Mutating a nanobody against a Burkholderiaceae DUF3168 domain-containing protein

Target sequence: MGDLVEEEVTLLIDGVEIVCFAGVCPYALKESETYPVVLTLAIFNDYDLHESDDKKASLRQIENSFSYVITGLLSDGILDAGIKFFDEIFLSDFGYLDGKMVSIRVDRIDVEFI

Starting nanobody, numbered sequentially rather than by an antibody scheme: QVQLVESGGGSVQAGGSLRLSCAASGVTFSVLYLGWFRQAPGKQREFVAAIMLSNGNTYYADSVKGRFTITRDNAKNTMYLQMDSLKPEDTAVYYCNALERLYASIYEDYWGQGTQVTVSS

Co-folded model of the target and the binder:
Amino acid sequence: MGDLVEEEVTLLIDGVEIVCFAGVCPYALKESETYPVVLTLAIFNDYDLHESDDKKASLRQIENSFSYVITGLLSDGILDAGIKFFDEIFLSDFGYLDGKMVSIRVDRIDVEFI
Amino acid sequence: QVQLVESGGGSVQAGGSLRLSCAASGVTFSVLYLGWFRQAPGKQREFVAAIMLSNGNTYYADSVKGRFTITRDNAKNTMYLQMDSLKPEDTAVYYCNALERLYASIYEDYWGQGTQVTVSS
Repeated sequence: MGDLVEEEVTLLIDGVEIVCFAGVCPYALKESETYPVVLTLAIFNDYDLHESDDKKASLRQIENSFSYVITGLLSDGILDAGIKFFDEIFLSDFGYLDGKMVSIRVDRIDVEFI
Repeated sequence: QVQLVESGGGSVQAGGSLRLSCAASGVTFSVLYLGWFRQAPGKQREFVAAIMLSNGNTYYADSVKGRFTITRDNAKNTMYLQMDSLKPEDTAVYYCNALERLYASIYEDYWGQGTQVTVSS
């Protein structure tokens, strides 16, 4: 494991633009190139995941921050908001919301380049 | 392809035990977890337990913690759910489940056929 380099990067995934944090960046990244990645959600204090009345998935960046409100279908540990995110806490603590549209505020979206 | 076949369901009195088995084939390094979900009639499917394949960590729904134990026997490619201190509320069809991550934002779910567990008071 080399030195830890945290960078804010903007990714385009399936037509959706998201601002992410990279804890390890193995190469100089180039715009318009495609890289294999893994995305994870960073929640520093509160897991405030709740059922949403909204029927449409969304990824909404909170103004003047790197936080997101993510709305999507929760199923099998996957939050599907157009971009899919896995977290084992979606299974362990929020399994009662399986099959429902949910919203969660995350503090940032982390990316690992494979 | 991951394929999952459950067995071991049945009827038991409250306070009793059952052991469910899930024969899993086609499991690769890209599978994140093997696990169990359950669905009672008229209710939504709910998470029961999972074992993460990368590190062996286990997770349980609050309703089953301390009563259910998930294990995996790699030599037999089989996952087990030991269910102790069973309650009528545990009555459901239990499904073996696997989640595979192919790469970013691409996941595949695999489900067994289900096995009925009935707990009478």

All structures and effects here are computed, so real binding may differ.

1. The model suggests that L32→V leaves affinity for the target lower than before. The nanobody's L32, in CDR1, rests against the target's F86, and with valine the complex cannot be placed reliably. Valine is shorter and branches near the backbone, so it may fail to reach the ring.

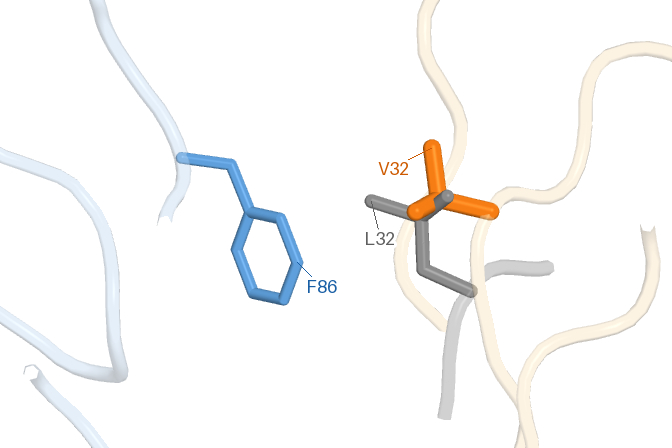
L32→V beside target F86, with the old side chain gray, the new one orange and target residues blue. Each close-up shows one of several predicted models, with close polar atoms joined by dashes; the text follows the consensus of the predictions, so the two can differ.

2. Y33→R with D109→Y: predicted binding deteriorates versus the best design so far, still the starting nanobody. Y33 in CDR1 hydrogen-bonds to the backbone of target D76 and lies against target F86 and L91. D109 in CDR3 touches that same D76, like charge against like. No dependable structure emerges, and the two mutations cannot be judged separately, though arginine seems a poor substitute for a ring among hydrophobic residues.

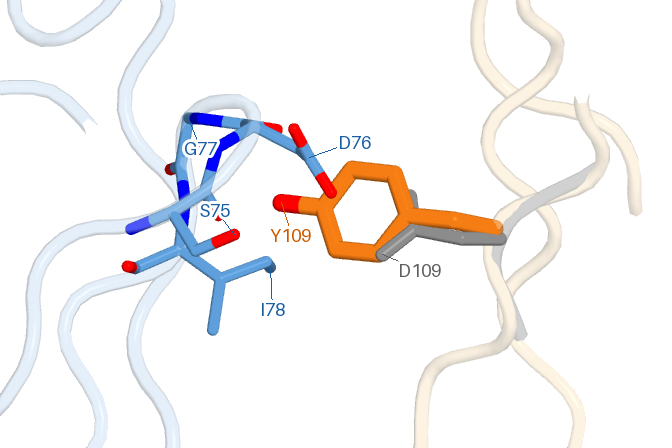
D109→Y overlaid on the earlier pose, near target D76 and I78.

3. Evaluating L32→G with L99→S suggests poorer binding. Both leucines touch target F86, and L99 in CDR3 also meets target I78. The variant's position on the target is uncertain. Glycine and serine offer almost no hydrophobic surface, so the pair probably leaves this patch uncovered.

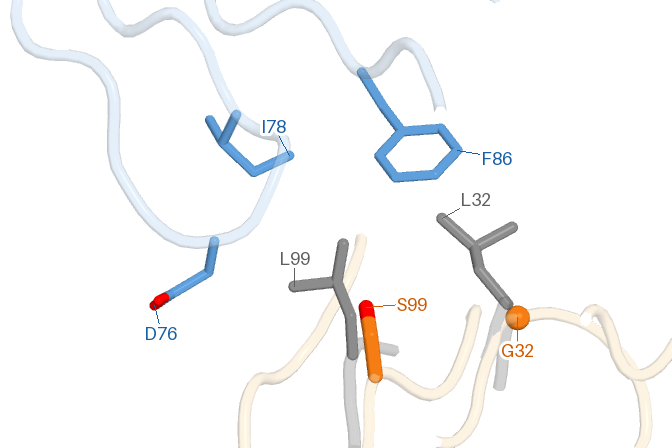
L32→G and L99→S overlaid on the earlier pose, near target I78 and F86.

4. The model suggests that L99→R lowers affinity. It gives no trustworthy arrangement, so any new contacts are unknown. Arginine would bring a charge against target I78 and F86, and the cost of shedding its water there is a plausible explanation.

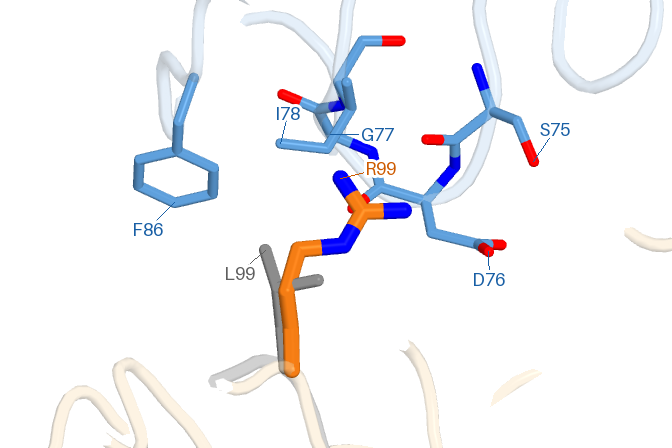
L99→R overlaid on the earlier pose, near target D76, I78 and F86.

5. Y107→Q: computed binding falls below that of the best design so far. This CDR3 tyrosine lies across target I78, K84 and F86, and without it the docking is uncertain. Glutamine can form hydrogen bonds, but probably cannot replace a broad, flat ring spanning those side chains.

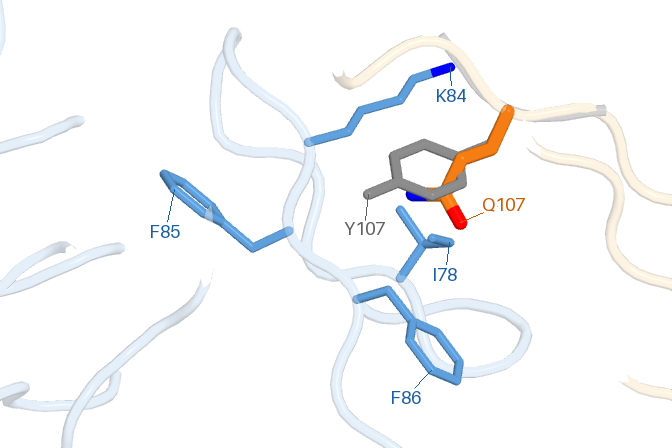
Y107→Q overlaid on the earlier pose, near target I78, K84 and F86.

6. Assessing R101→F points to weaker predicted binding. R101 in CDR3 leans on target V38, which might seem a good partner for phenylalanine, yet the mutant has no convincing placement. The original contact does not explain this result.

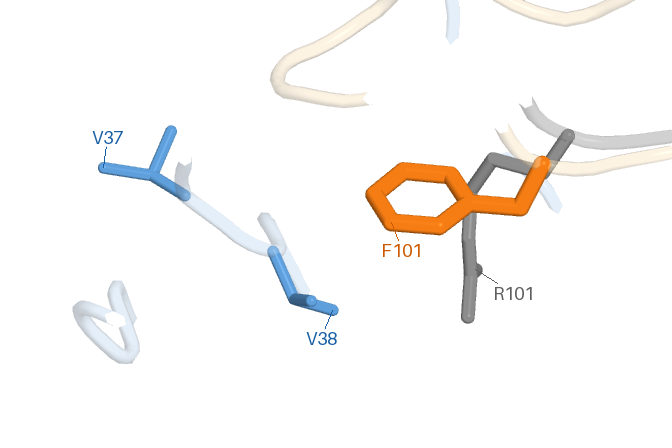
R101→F near target V37 and V38.

7. The model suggests that Y59→R with L99→R leaves affinity lower than before. Y59 in CDR2 sits against E88 and S92 on a target helix and hydrogen-bonds to E88, while L99 covers target I78 and F86. The new complex is unresolved. Since L99→R already loses ground alone, this says little about arginine at 59.

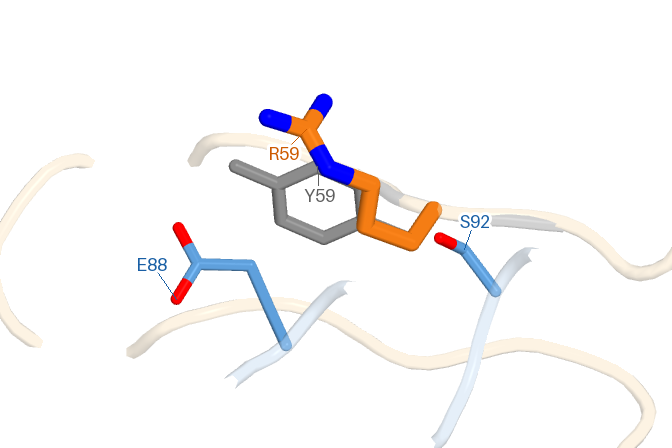
Y59→R overlaid on the earlier pose, near target E88 and S92.

8. L32→V with Y59→W: binding is expected to deteriorate, and the model settles on no clear geometry. Tryptophan would put a bulkier ring beside target E88 and S92 and remove the hydroxyl that bonds to E88. However, the valine facing target F86 was unfavorable by itself, so tryptophan's effect is unknown.

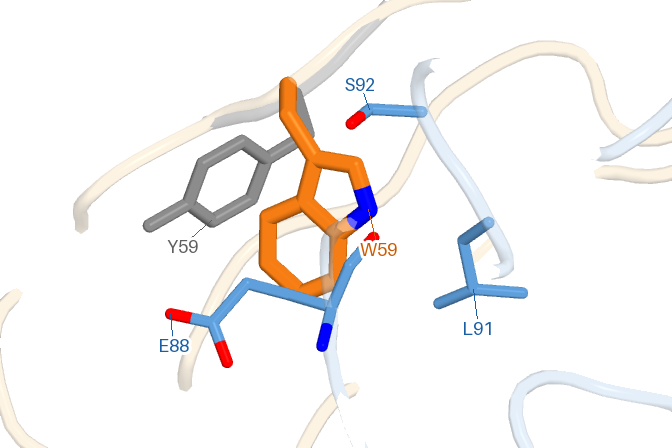
Y59→W overlaid on the earlier pose, near target E88, L91 and S92.

9. Evaluating Y107→D suggests poorer binding, again without a reliable structure. Aspartate could in principle pair with target K84, but it gives up the ring and puts a charge beside target I78 and F86. Together with the glutamine result, this implies that the site needs nonpolar surface.

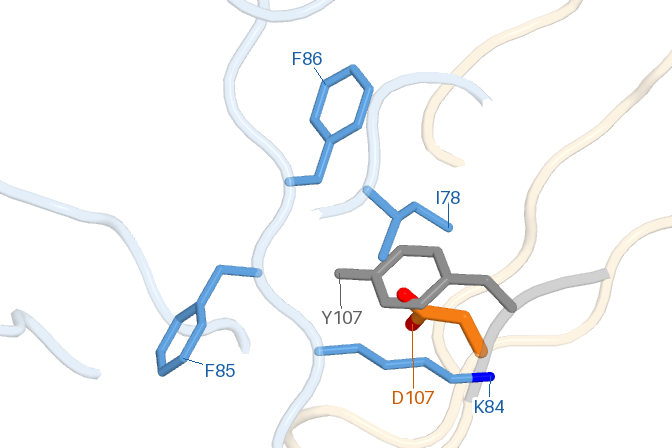
Y107→D near target I78, K84 and F86.

10. The model suggests that Y103→R reduces affinity. This CDR3 tyrosine only grazes target V37, yet replacing it leaves the docking in doubt. So slight a contact does not account for the loss; perhaps the ring helps shape the loop.

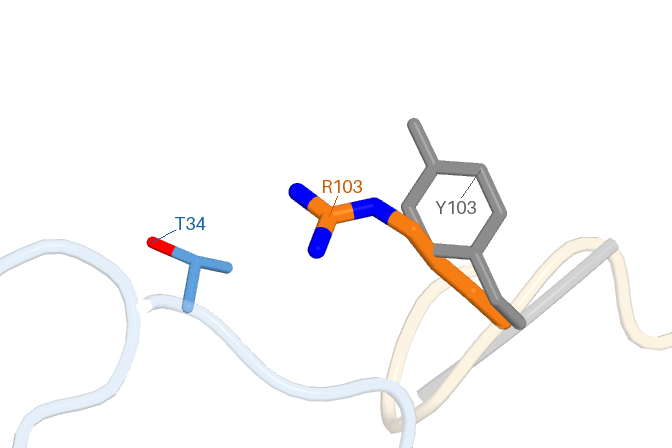
Y103→R near target T34.

11. Y33→W with R101→Y: predicted binding drops versus the best design so far. Tryptophan lacks the hydroxyl that Y33 offers to the backbone of target D76 and needs more room beside target F86 and L91. Tyrosine, like phenylalanine earlier, replaces the arginine at target V38 with a ring. With no credible complex to inspect, either mutation could be responsible.

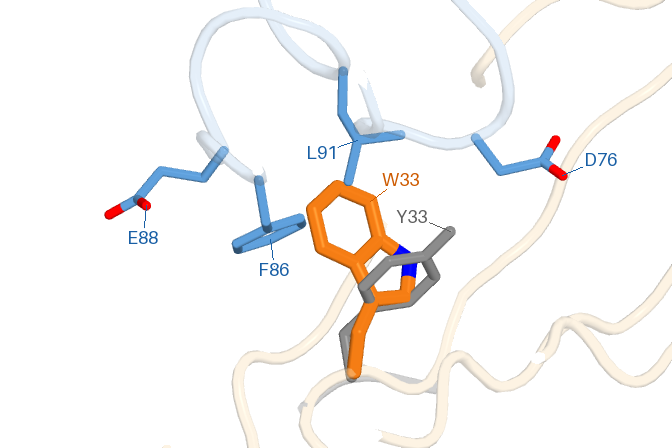
Y33→W overlaid on the earlier pose, near target D76, F86 and L91.

12. Assessing L99→N points to weaker predicted binding and an ill-defined complex. Asparagine is close to leucine in size but polar, so the likely problem is an amide facing the hydrophobic side chains of target I78 and F86.

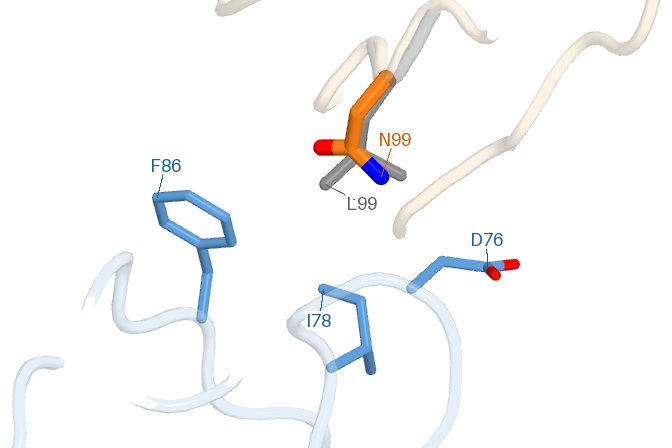
L99→N overlaid on the earlier pose, near target I78 and F86.

13. The model suggests that Y59→F leaves affinity about where it was. Phenylalanine keeps the contacts with target E88 and S92 but loses the hydrogen bond to E88, which therefore seems to contribute little. The starting nanobody remains the best design so far.

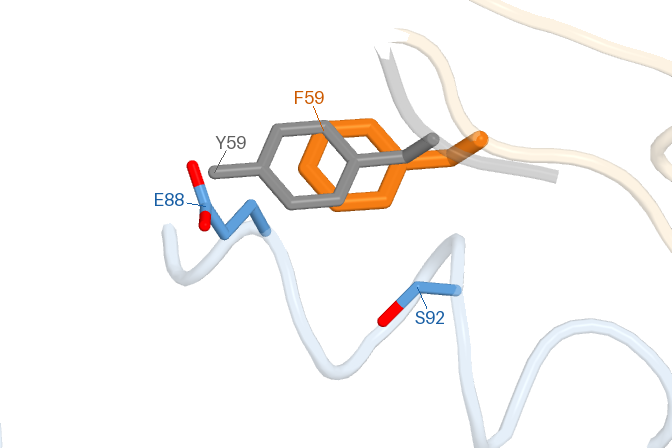
Y59→F beside target E88 and S92.

14. Y59→R with L99→M: predicted binding improves, and both mutations are carried forward. R59 keeps tyrosine's contacts with target E88 and S92, reaches target I89, and turns the hydrogen bond to E88 into a salt bridge. M99 holds target I78 but no longer touches F86. Nearby, the nanobody's M52 meets target E88, while target D76 loses its hydrogen bond from Y33 and its packing with D109 and W111. A positive charge suits this acidic helix and methionine stays hydrophobic, but neither is tested alone. Compared with trial 7, only position 99 differs, so methionine is preferred there over arginine.

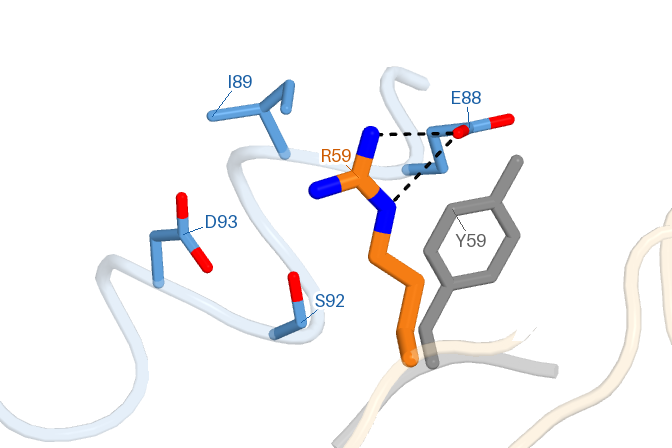
Y59→R beside target E88, I89, S92 and D93.

15. Evaluating R59→Y with Y107→F suggests poorer binding than the best design so far. Restoring Y59 trades the salt bridge with target E88 for a hydrogen bond and gives up target I89. F107 still covers target I78, K84 and F86, but cannot make the hydrogen bond to the F86 backbone that Y107 forms in that design. Target D76 regains Y33 and W111 and picks up M99, while losing the nanobody's F37. Either weakened polar interaction may explain the decline, and neither mutation is kept.

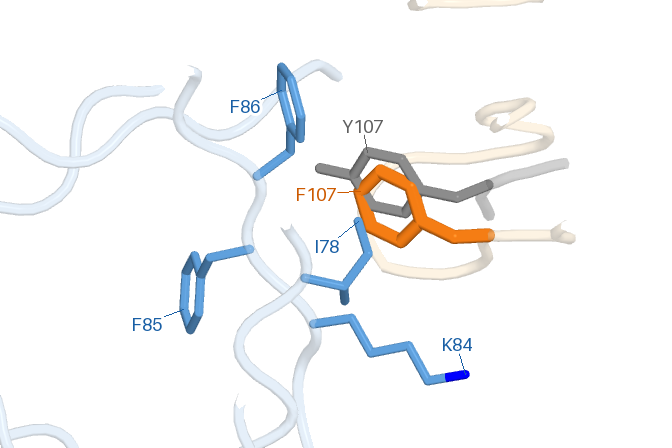
Y107→F beside target I78, K84 and F86.

16. The model suggests that D109→H leaves affinity far higher than before. Aspartate placed a negative charge near target D76, whereas histidine is largely neutral and settles against target I78. The nanobody's M99 also gains contact with target F86, and its S105 with target I83. Relief of repulsion and closer CDR3 packing probably both help. H109 joins R59 and M99 in the best design so far.

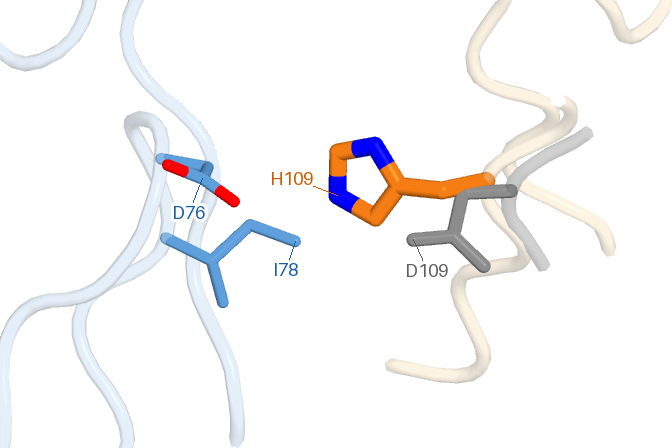
D109→H beside target D76 and I78.

17. Y33→R with R101→Q: predicted binding deteriorates sharply, and the complex can no longer be placed with confidence. Y33 had been lying against target F86 and L91, and R101 against target V38. Trading the ring for a charge may disrupt hydrophobic packing, and glutamine has less reach than arginine, but their effects cannot be separated. Both are discarded.

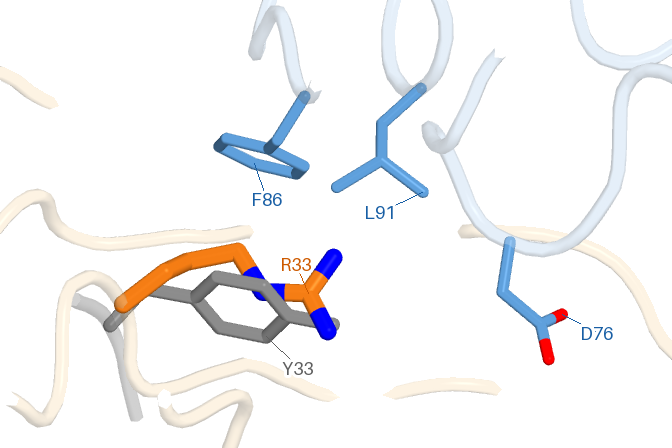
Y33→R near target D76, F86 and L91.

The best design overall comes from trial 16 and carries Y59→R, L99→M and D109→H. It is predicted to bind far better than the starting nanobody, although its modelled interface is only moderately certain.

Final sequence: QVQLVESGGGSVQAGGSLRLSCAASGVTFSVLYLGWFRQAPGKQREFVAAIMLSNGNTRYADSVKGRFTITRDNAKNTMYLQMDSLKPEDTAVYYCNAMERLYASIYEHYWGQGTQVTVSS

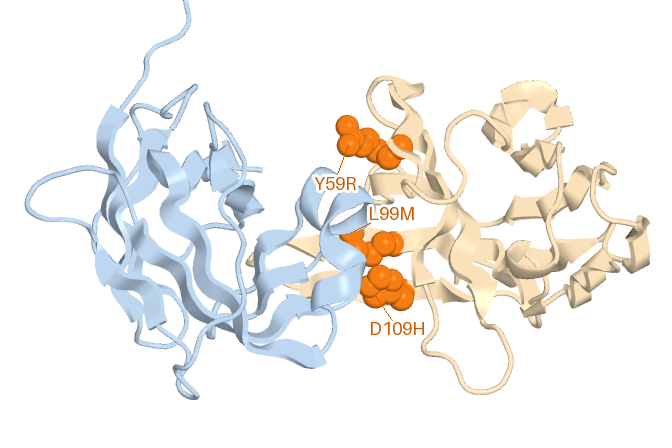
The final complex, with the target pale blue, the nanobody pale orange and the mutated side chains as orange spheres.

The predictions favor a binder that covers the target's I78, F86 and L91 with hydrophobic side chains. Here that means leucine at 32, tyrosine at 33, methionine or leucine at 99 and tyrosine at 107, with framework F37 and F47 against L91. Y107 and S105 also hydrogen-bond to the target backbone at F86 and K84, and A104 pairs backbone to backbone with target V37.

Around this patch, the predictions favor avoiding negative charge and offering partners to the target's acids. Histidine at 109, against target I78 and in place of an aspartate near D76, is the clearest single gain, and framework R45 forms a salt bridge with D76. Arginine at 59 suits the acidic helix: in the final model it touches target E88, hydrogen-bonds to S92 and forms its salt bridge with D93. The nanobody's D62 remains near D93, an untested like-charge pairing.

The predictions disfavor shortening L32, putting polar or charged residues at 99, and removing the ring at 107. They also favor keeping R101 and Y103, for reasons the contacts leave unclear, and Y33, though it was only changed alongside other mutations.